# Designing a nanobody against an EF-Tu-like GTPase

The target, a translation elongation factor EF-Tu-like GTPase from Nocardiopsis: MRVLASFLLLAATLSAAGCSRAPEAEPGGSPGGPKGVPDEQSYAAGEPFAADLTLYPAEEGGRRTPFYSGYRPDVGFGPDGPRIACAVRLPADLPAFPPGETHTVVFECSDDVVVDTAAPGFVLLEDDHERGSGEVVFTGG

The starting nanobody, numbered sequentially along its chain: DVQLVESGGGLVQPGGSLRLSCAASESGLSLYSMAWYRQGPGEQRELVAVILRMGNANYADSVKGRFTISRDNAKNMVYLLMSNLRPEDTAVYYCNRLFLGPWGQGTQVTVSS

Structure prediction before any mutation:
């Protein structure tokens, strides 16, 4: 339940004892999950990360209009994670994101995000409406 | 707003099965990702299972292989099939739209050894 707080600031400023920790663990495990990585991925507030986003069709409860870079919906990460406002940046060759389409976008969130790599899904929310969903895309790894 | 009514709970022996149902006061549950949660005595409410609007299901580790979440959009219903029940599954079970509120009354499941 308190997983988020424990992992974010583990080796903050107090480890001056020459523990230059190699913070990025290369994935090597092979659990039954999609990526085979048992760990979480963390993104600091404002840190960009890629996601595959599907907007629902307007007639199925989605947005009625496209959105553009700078759109800041709430995003609910994972089945148990928080609801966080994130700015969405579109690829340079996509001037607008129409309802009913799927595209890779970049999130920049207003708070730290921790994503369970076995459950990388999210839902995209405007007030009490679910407008879309998708999965975080993990690079390198 | 949307009010959710859970049903199907009861007293069951270890190893038994129950099917929980979730109905909404308004149509349109099919427009949302849905989840089941549970709260045991003196415990915090915890996520049990999720069914995304796009179809994927996810489960807490403690229930994987024993519980199945499903939905019937035509009937505006969400279900939780619980098999091989254990005393530690004793809790009030709630359904909800993922990341949204408010909470219903829940349905009590009691697994007595």
């Amino acid at each position: 339940m308190r997983v988020l707080a424990s992992f974010l600031l583990l080796a903050a400023t107090l480890s001056a004892a020459g523990c230059s920790r190699a913070p990025e663990a290369e994935p090597g495990g092979s659990p039954g999950g999609p990526k085979g990585v048992p760990d979480e991925q963390s993104y600091a507030a404002g840190e960009p990360f890629a996601a595959d986003l599907t907007l629902y069709p307007a007639e199925e409860g989605g947005r009625r209009t496209p959105f553009y870079s700078g759109y800041r919906p709430d995003v609910g990460f994972g089945p148990d994670g928080p609801r966080i406002a994130c700015a969405v940046r579109l690829p340079a060759d996509l001037p607008a994101f129409p309802p009913g389409e799927t595209h890779t976008v970049v999130f920049e969130c207003s708070d730290d995000v921790v994503v369970d790599t076995a459950a990388p899904g999210f839902v995209l929310l405007e007030d009490d409406h679910e407008r879309g969903s998708g999965e975080v895309v993990f690079t390198g790894g | 707003d949307v009010q959710l009514v859970e049903s199907g709970g009861g007293l069951v022996q270890p190893g038994g099965s129950l099917r929980l149902s979730c109905a909404a006061s308004e149509s349109g549950l099919s427009l949302y990702s849905m989840a089941w949660y549970r709260q045991g005595p003196g415990e915090q409410r915890e996520l049990v299972a999720v069914i995304l609007r796009m179809g994927n299901a996810n489960y807490a580790d403690s229930v994987k292989g024993r519980f199945t979440i499903s939905r019937d959009n035509a009937k505006n219903m969400v279900y939780l099939l619980m098999s091989n029940l254990r005393p530690e599954d004793t809790a009030v079970y709630y359904c909800n739209r993922l990341f949204l509120g408010p909470w219903g009354q829940g349905t009590q499941v009691t697994v007595s050894s």

All structures and effects on binding here are computed from a predicted interface, not measured.

## 1. p.Leu52Ile

Q: Does p.Leu52Ile, in CDR2, weaken or strengthen the binder's predicted association with the target?

A: It strengthens it in the model and is carried forward. Neither leucine nor its branched isomer isoleucine touches the target steadily, so although the binder shifts position, direct contacts do not explain the gain.

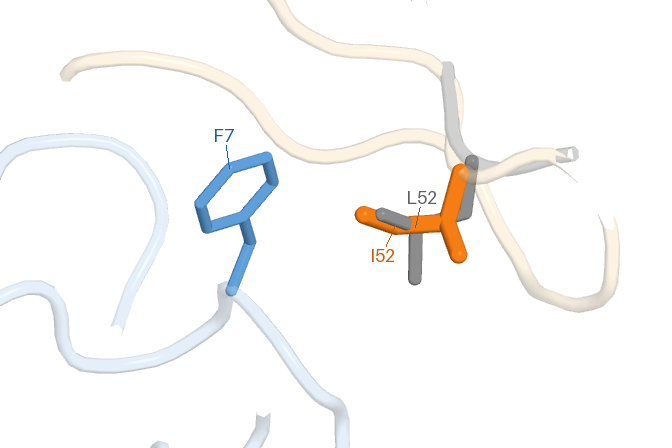
The p.Leu52Ile site, with the old side chain in gray, the new one in orange and target Phe7 in blue. The close-ups each come from a single predicted structure, whose polar contacts are dashed; the text goes by what most predictions agree on, which may be fewer bonds.

## 2. p.Arg53Val

Q: How does p.Arg53Val, in CDR2, compare with the running best in predicted affinity?

A: It falls far short. Binder Arg53 rests against target Tyr56 and Glu60, making a salt bridge to the glutamate and a hydrogen bond to its backbone. Valine's short, nonpolar side chain can supply neither bond, and the candidate cannot be placed reliably.

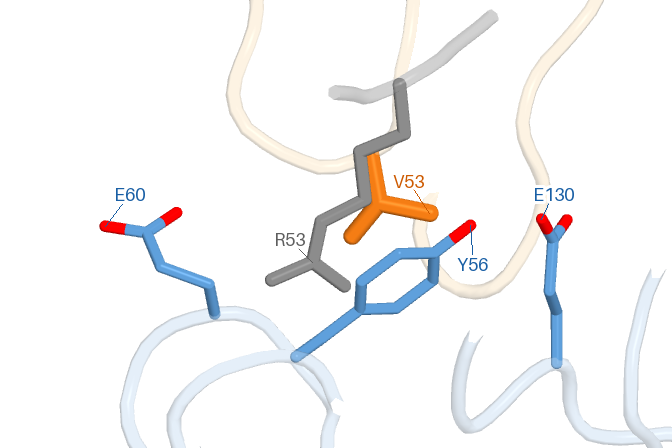
The p.Arg53Val site with target Tyr56, Glu60 and Glu130.

## 3. p.Phe99Asn

Q: How would you rate p.Phe99Asn, in CDR3, for predicted binding?

A: Very harmful, most likely. Binder Phe99 covers target Gly76, Val123 and Leu125, a nonpolar patch on the strands. With asparagine the binding geometry becomes uncertain, perhaps because a small amide covers that patch poorly.

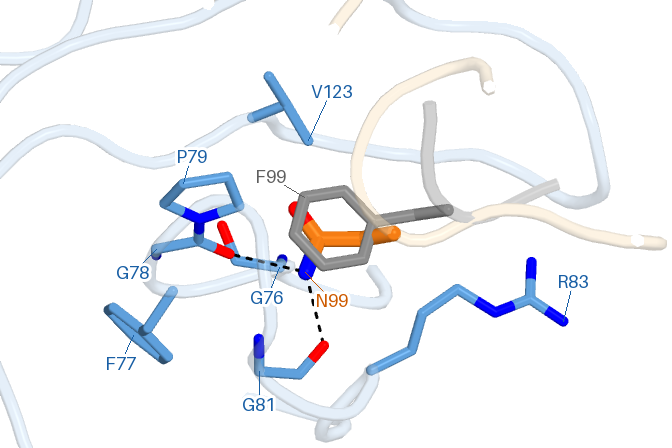
The p.Phe99Asn site with target residues including Gly76, Arg83 and Val123.

## 4. p.Leu98Lys

Q: Does p.Leu98Lys, in CDR3, loosen or tighten the modelled association?

A: It loosens it greatly. Binder Leu98 lies against target Pro79, whereas the lysine candidate finds no dependable placement. Bringing a charge to the nonpolar proline ring may be costly.

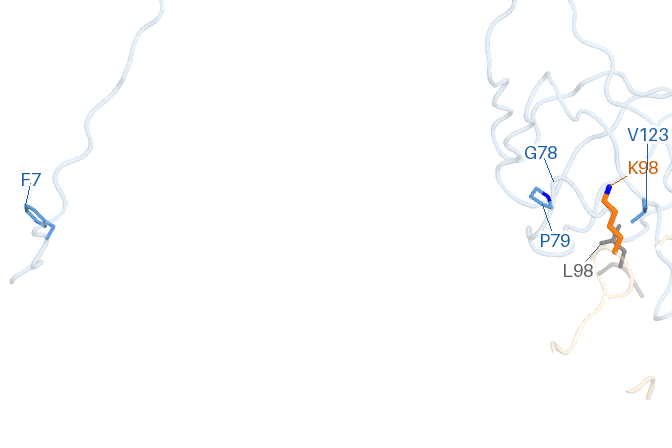
The p.Leu98Lys site with target Phe7, Gly78, Pro79 and Val123.

## 5. p.Arg97Asp

Q: Where does p.Arg97Asp, in CDR3, stand against the running best?

A: Far below it in predicted affinity. Binder Arg97 only grazes target Asp128, yet with aspartate the model cannot settle on a complex. The reversed charge plausibly turns attraction to this acidic loop into repulsion.

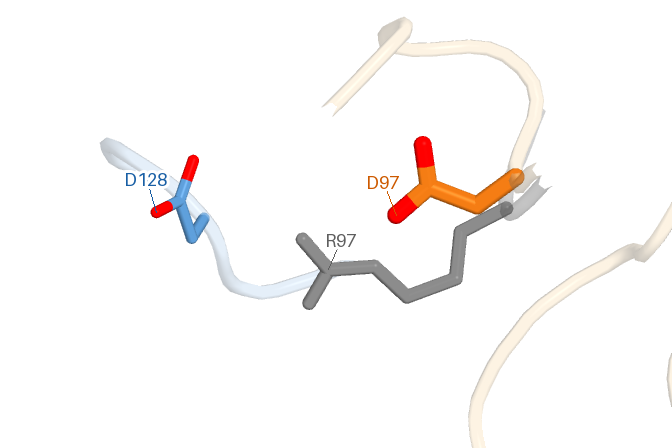
The p.Arg97Asp candidate, overlaid on the earlier pose, with target Asp128.

## 6. p.Asn58Thr

Q: What is your verdict on p.Asn58Thr, in CDR2?

A: Beneficial to predicted binding, and it joins p.Leu52Ile in the running best. Binder Asn58 leans on target Phe7; after the replacement, the binder shifts and Thr58 just brushes target Pro79. So light a contact does not explain the improvement by itself.

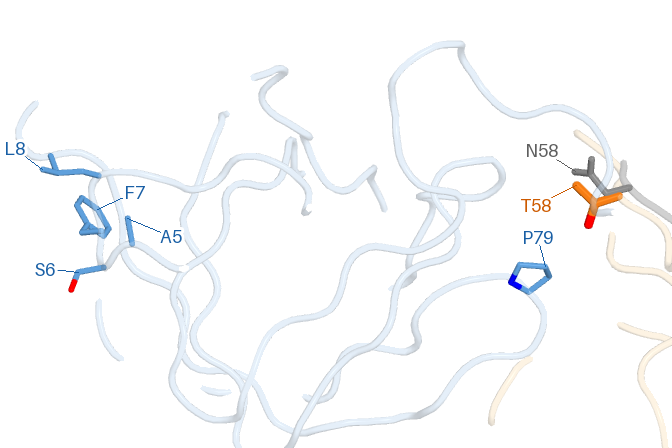
The p.Asn58Thr site with target Ala5 through Leu8 and Pro79.

## 7. p.Phe99Asn

Q: With binder Thr58 in place, does p.Phe99Asn weaken or strengthen the association?

A: The model says it weakens it. Binder Phe99 contacts target Gly76, Arg83, Val123 and Leu125, and its backbone hydrogen-bonds to Arg83. Asparagine keeps Gly76 and Val123 and bonds instead to the backbone of target Gly78 and Gly81.

As the pose moves, binder Tyr37 engages target Pro79 and Asp80, binder Leu98 settles against Pro79, and binder Leu47 leaves Asp80. These gains apparently cannot repay the loss of the ring.

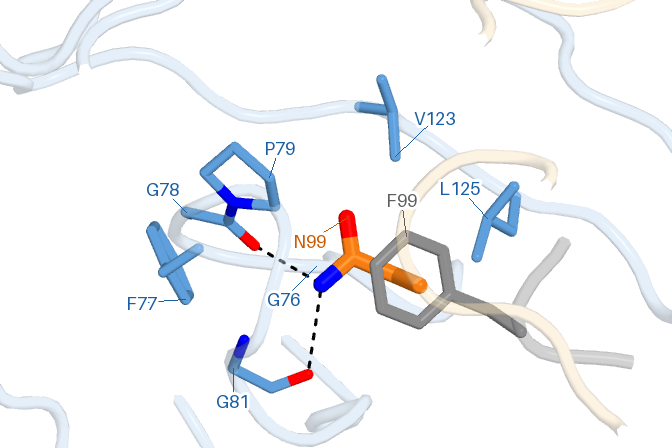
The p.Phe99Asn site with target residues including Gly78, Gly81, Val123 and Leu125.

## 8. p.Arg53Val

Q: How does p.Arg53Val compare with the running best now that the binder carries Thr58?

A: Its expected affinity is far lower. Arginine still bonds to target Glu60 and touches Tyr56, while valine again leaves the docking uncertain, probably for want of reach and polar groups.

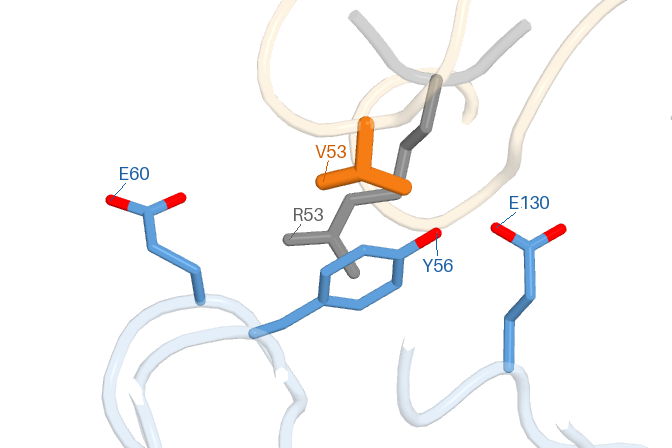
Target Tyr56, Glu60 and Glu130 around the p.Arg53Val replacement.

## 9. p.Tyr32Asn

Q: How would you rate p.Tyr32Asn, in CDR1?

A: Very harmful to predicted binding. Binder Tyr32 hydrogen-bonds to the backbone of target Asp128 and lies against Glu130. Asparagine, probably too short, loses the bond and only skims Glu130. A new salt bridge from binder Arg97 to target Asp128 does not compensate.

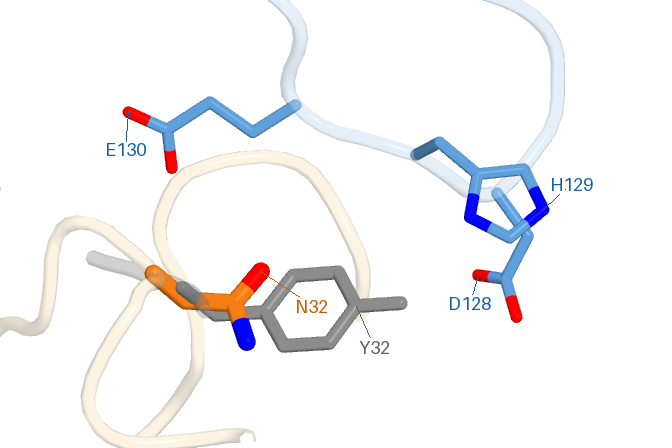
The p.Tyr32Asn site with target Asp128, His129 and Glu130.

## 10. p.Leu100Asp

Q: Does p.Leu100Asp, in CDR3, weaken or strengthen the computed association?

A: It weakens it sharply. Binder Leu100 sits against target Asp128, and the aspartate candidate yields no trustworthy arrangement. Lost packing and neighbouring negative charges may both contribute.

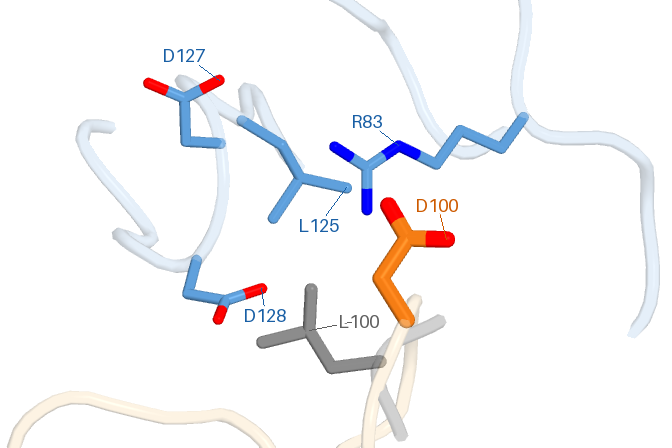
The p.Leu100Asp candidate, overlaid on the earlier pose, with target Arg83, Leu125, Asp127 and Asp128.

## 11. p.Leu98Tyr

Q: How does p.Leu98Tyr compare with the running best in predicted affinity?

A: It outperforms it and is kept alongside Ile52 and Thr58. Binder Leu98 by now hardly reaches target Pro79, whereas tyrosine hydrogen-bonds to that residue's backbone and meets target Val123. A ring tipped with a hydroxyl seems to suit this mixed surface.

Binder Arg97 also gains a salt bridge to target Asp128, and binder Phe99 adds contacts with target Phe77 and Gly81, although binder Val50 leaves Pro79.

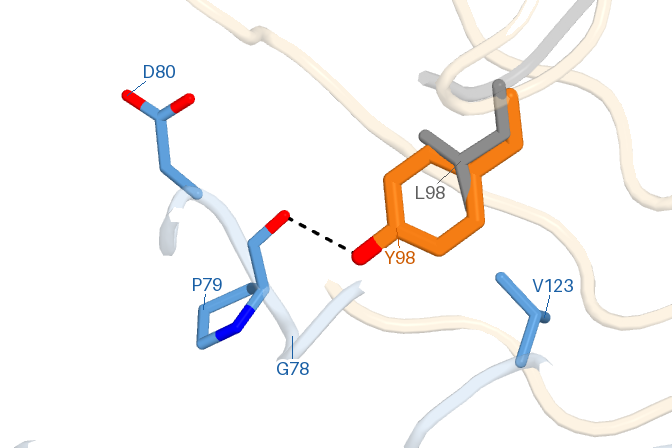
The p.Leu98Tyr site with target Gly78, Pro79, Asp80 and Val123.

## 12. p.Phe99Leu

Q: What rating would you give p.Phe99Leu for predicted binding?

A: Very harmful, most likely. Binder Phe99 spans target Gly76, Phe77, Gly81, Val123 and Leu125. In a shifted pose, leucine retains only Val123 of these, meets target Gly78, Gly121 and Phe122, and bonds through its backbone to Gly78 instead of Arg83. Binder Tyr98 loses its bond to target Pro79, and binder Leu47 leaves target Asp80. Being hydrophobic appears insufficient here.

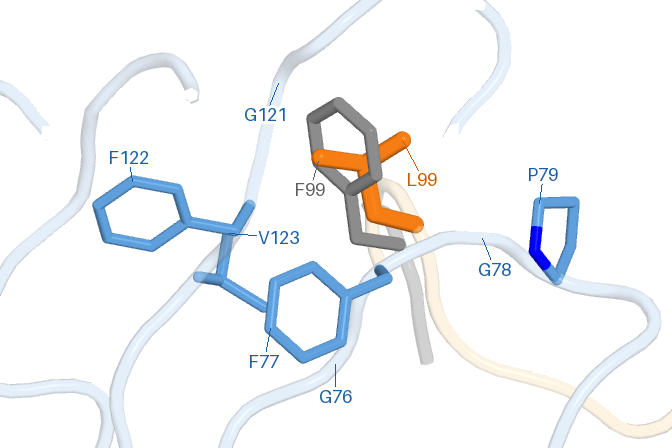
The p.Phe99Leu site with target Gly76 through Pro79 and Gly121 through Val123.

## 13. p.Phe99Asn

Q: Beside binder Tyr98, does p.Phe99Asn loosen or tighten the modelled association?

A: It loosens it greatly. Asparagine keeps phenylalanine's contact with target Gly76 and its backbone bond to Arg83, and adds hydrogen bonds to target Gly78, Pro79 and Gly81. However, it gives up Phe77, Val123 and Leu125.

The binder moves, bringing its Tyr37 onto target Pro79 and Asp80, while its Leu47 contact, Arg97 salt bridge and Tyr98 hydrogen bond disappear. Extra polar bonds again seem a poor exchange for aromatic packing.

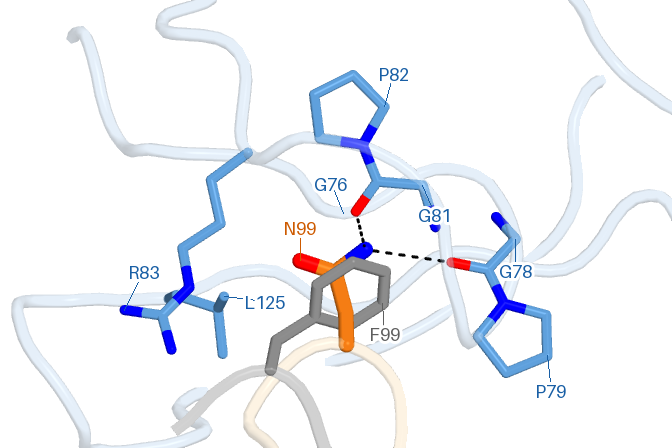
The p.Phe99Asn site with target residues including Gly76, Gly78, Pro79, Gly81 and Arg83.

## 14. p.Arg53Val

Q: With binder Tyr98 present, how does p.Arg53Val fare against the running best?

A: It falls far behind in predicted affinity. Without arginine's hold on target Tyr56 and Glu60, the binder's placement is again unresolved. The added CDR3 contacts apparently cannot stand in for this anchor.

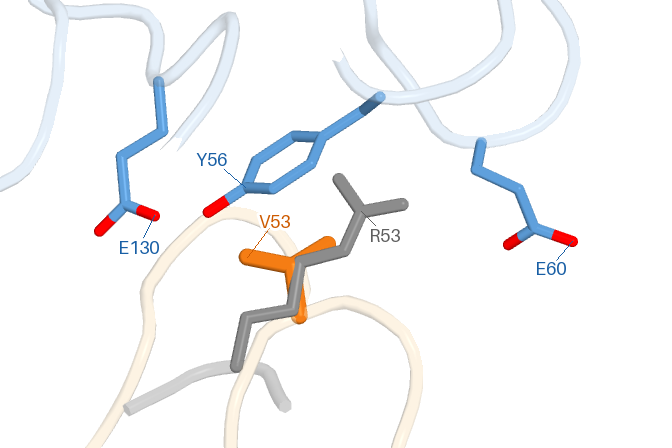
The p.Arg53Val replacement beside target Tyr56, Glu60 and Glu130.

## 15. p.Arg53Tyr

Q: How would you rate p.Arg53Tyr for predicted binding?

A: Harmful, most likely. Like arginine, tyrosine touches target Tyr56 and Glu60 and bonds to the Glu60 backbone, but a hydrogen bond replaces the salt bridge. Binder Met54 gains contact with Tyr56, while binder Leu31 loses Glu60. The loss is milder than with valine, suggesting that reach and hydrogen bonding help and that positive charge helps further.

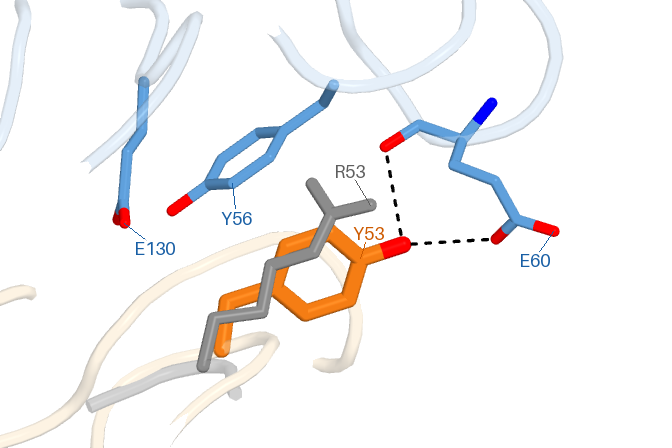
The p.Arg53Tyr site with target Tyr56, Glu60 and Glu130.

## 16. p.Tyr98Met

Q: Does p.Tyr98Met weaken or strengthen the predicted association?

A: It weakens it severely. Methionine touches target Pro79 but lacks tyrosine's hydrogen bond there and its contact with target Val123. Binder Val50 regains Pro79, yet binder Arg97 and Phe99 lose their bonds to target Asp128 and Arg83, respectively. Tyrosine may therefore help position its CDR3 neighbours.

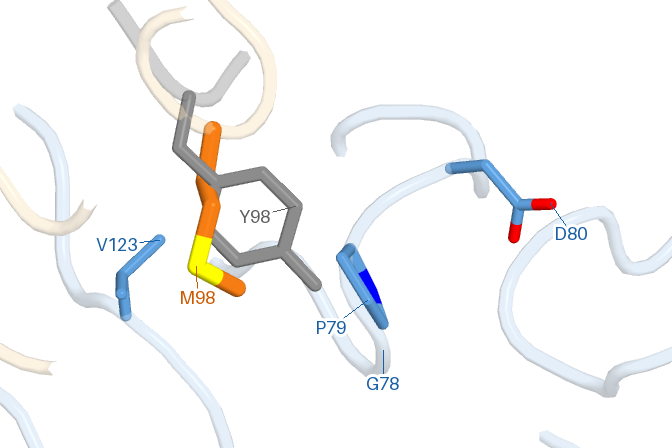
The p.Tyr98Met site with target Gly78, Pro79, Asp80 and Val123.

## 17. p.Leu100Tyr

Q: How does p.Leu100Tyr compare with the running best in expected affinity?

A: It falls far short. Binder Leu100 now nestles against target Leu125 and Asp128, and with tyrosine no convincing complex emerges. Since aspartate also fares badly, the site may prefer a nonpolar side chain of moderate size.

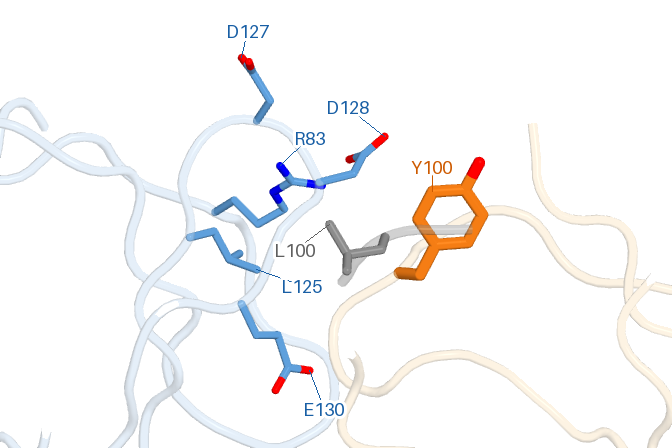
The p.Leu100Tyr site with target Arg83, Leu125, Asp127, Asp128 and Glu130.

## What this target wants from a binder

The best design carries p.Leu52Ile, p.Asn58Thr and p.Leu98Tyr. Its interface is modelled with confidence, and it is predicted to bind far better than the starting nanobody.

Its sequence: DVQLVESGGGLVQPGGSLRLSCAASESGLSLYSMAWYRQGPGEQRELVAVIIRMGNATYADSVKGRFTISRDNAKNMVYLLMSNLRPEDTAVYYCNRYFLGPWGQGTQVTVSS

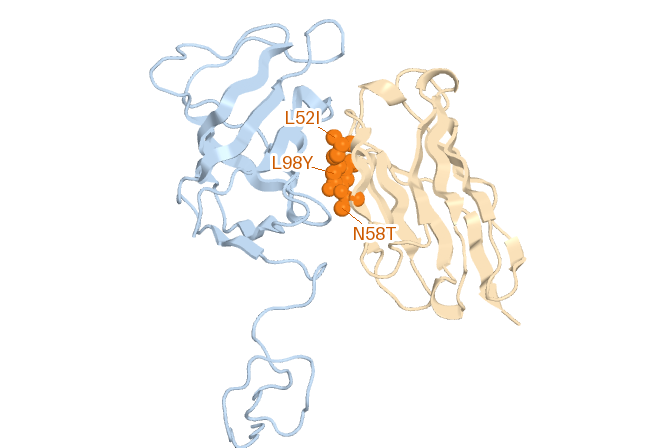
The whole final complex, with the target in pale blue, the binder in pale orange and the changed side chains as orange spheres.

In CDR3, the predictions favor Phe99 spread over the target's nonpolar strand patch and Tyr98 bonding to the backbone of target Pro79. On either side, they favor positively charged Arg97 facing target Asp128 and aliphatic Leu100 against target Leu125 and Asp128.

In CDR2, they favor long, cationic Arg53 at target Glu60, along with Ile52 and Thr58, whose benefits the contacts leave unexplained. In CDR1, they favor aromatic Tyr32 against target Glu130. Binder Ser33 also bonds to Glu130, and framework Leu47 rests on target Pro79 and Asp80, though neither position is varied here.

The predictions argue against acidic side chains near target Asp128 and against shortening binder residues 32 or 53. They also discourage lysine or methionine at binder position 98, a bulky tyrosine at 100, and giving up the ring at 99, even in return for new hydrogen bonds.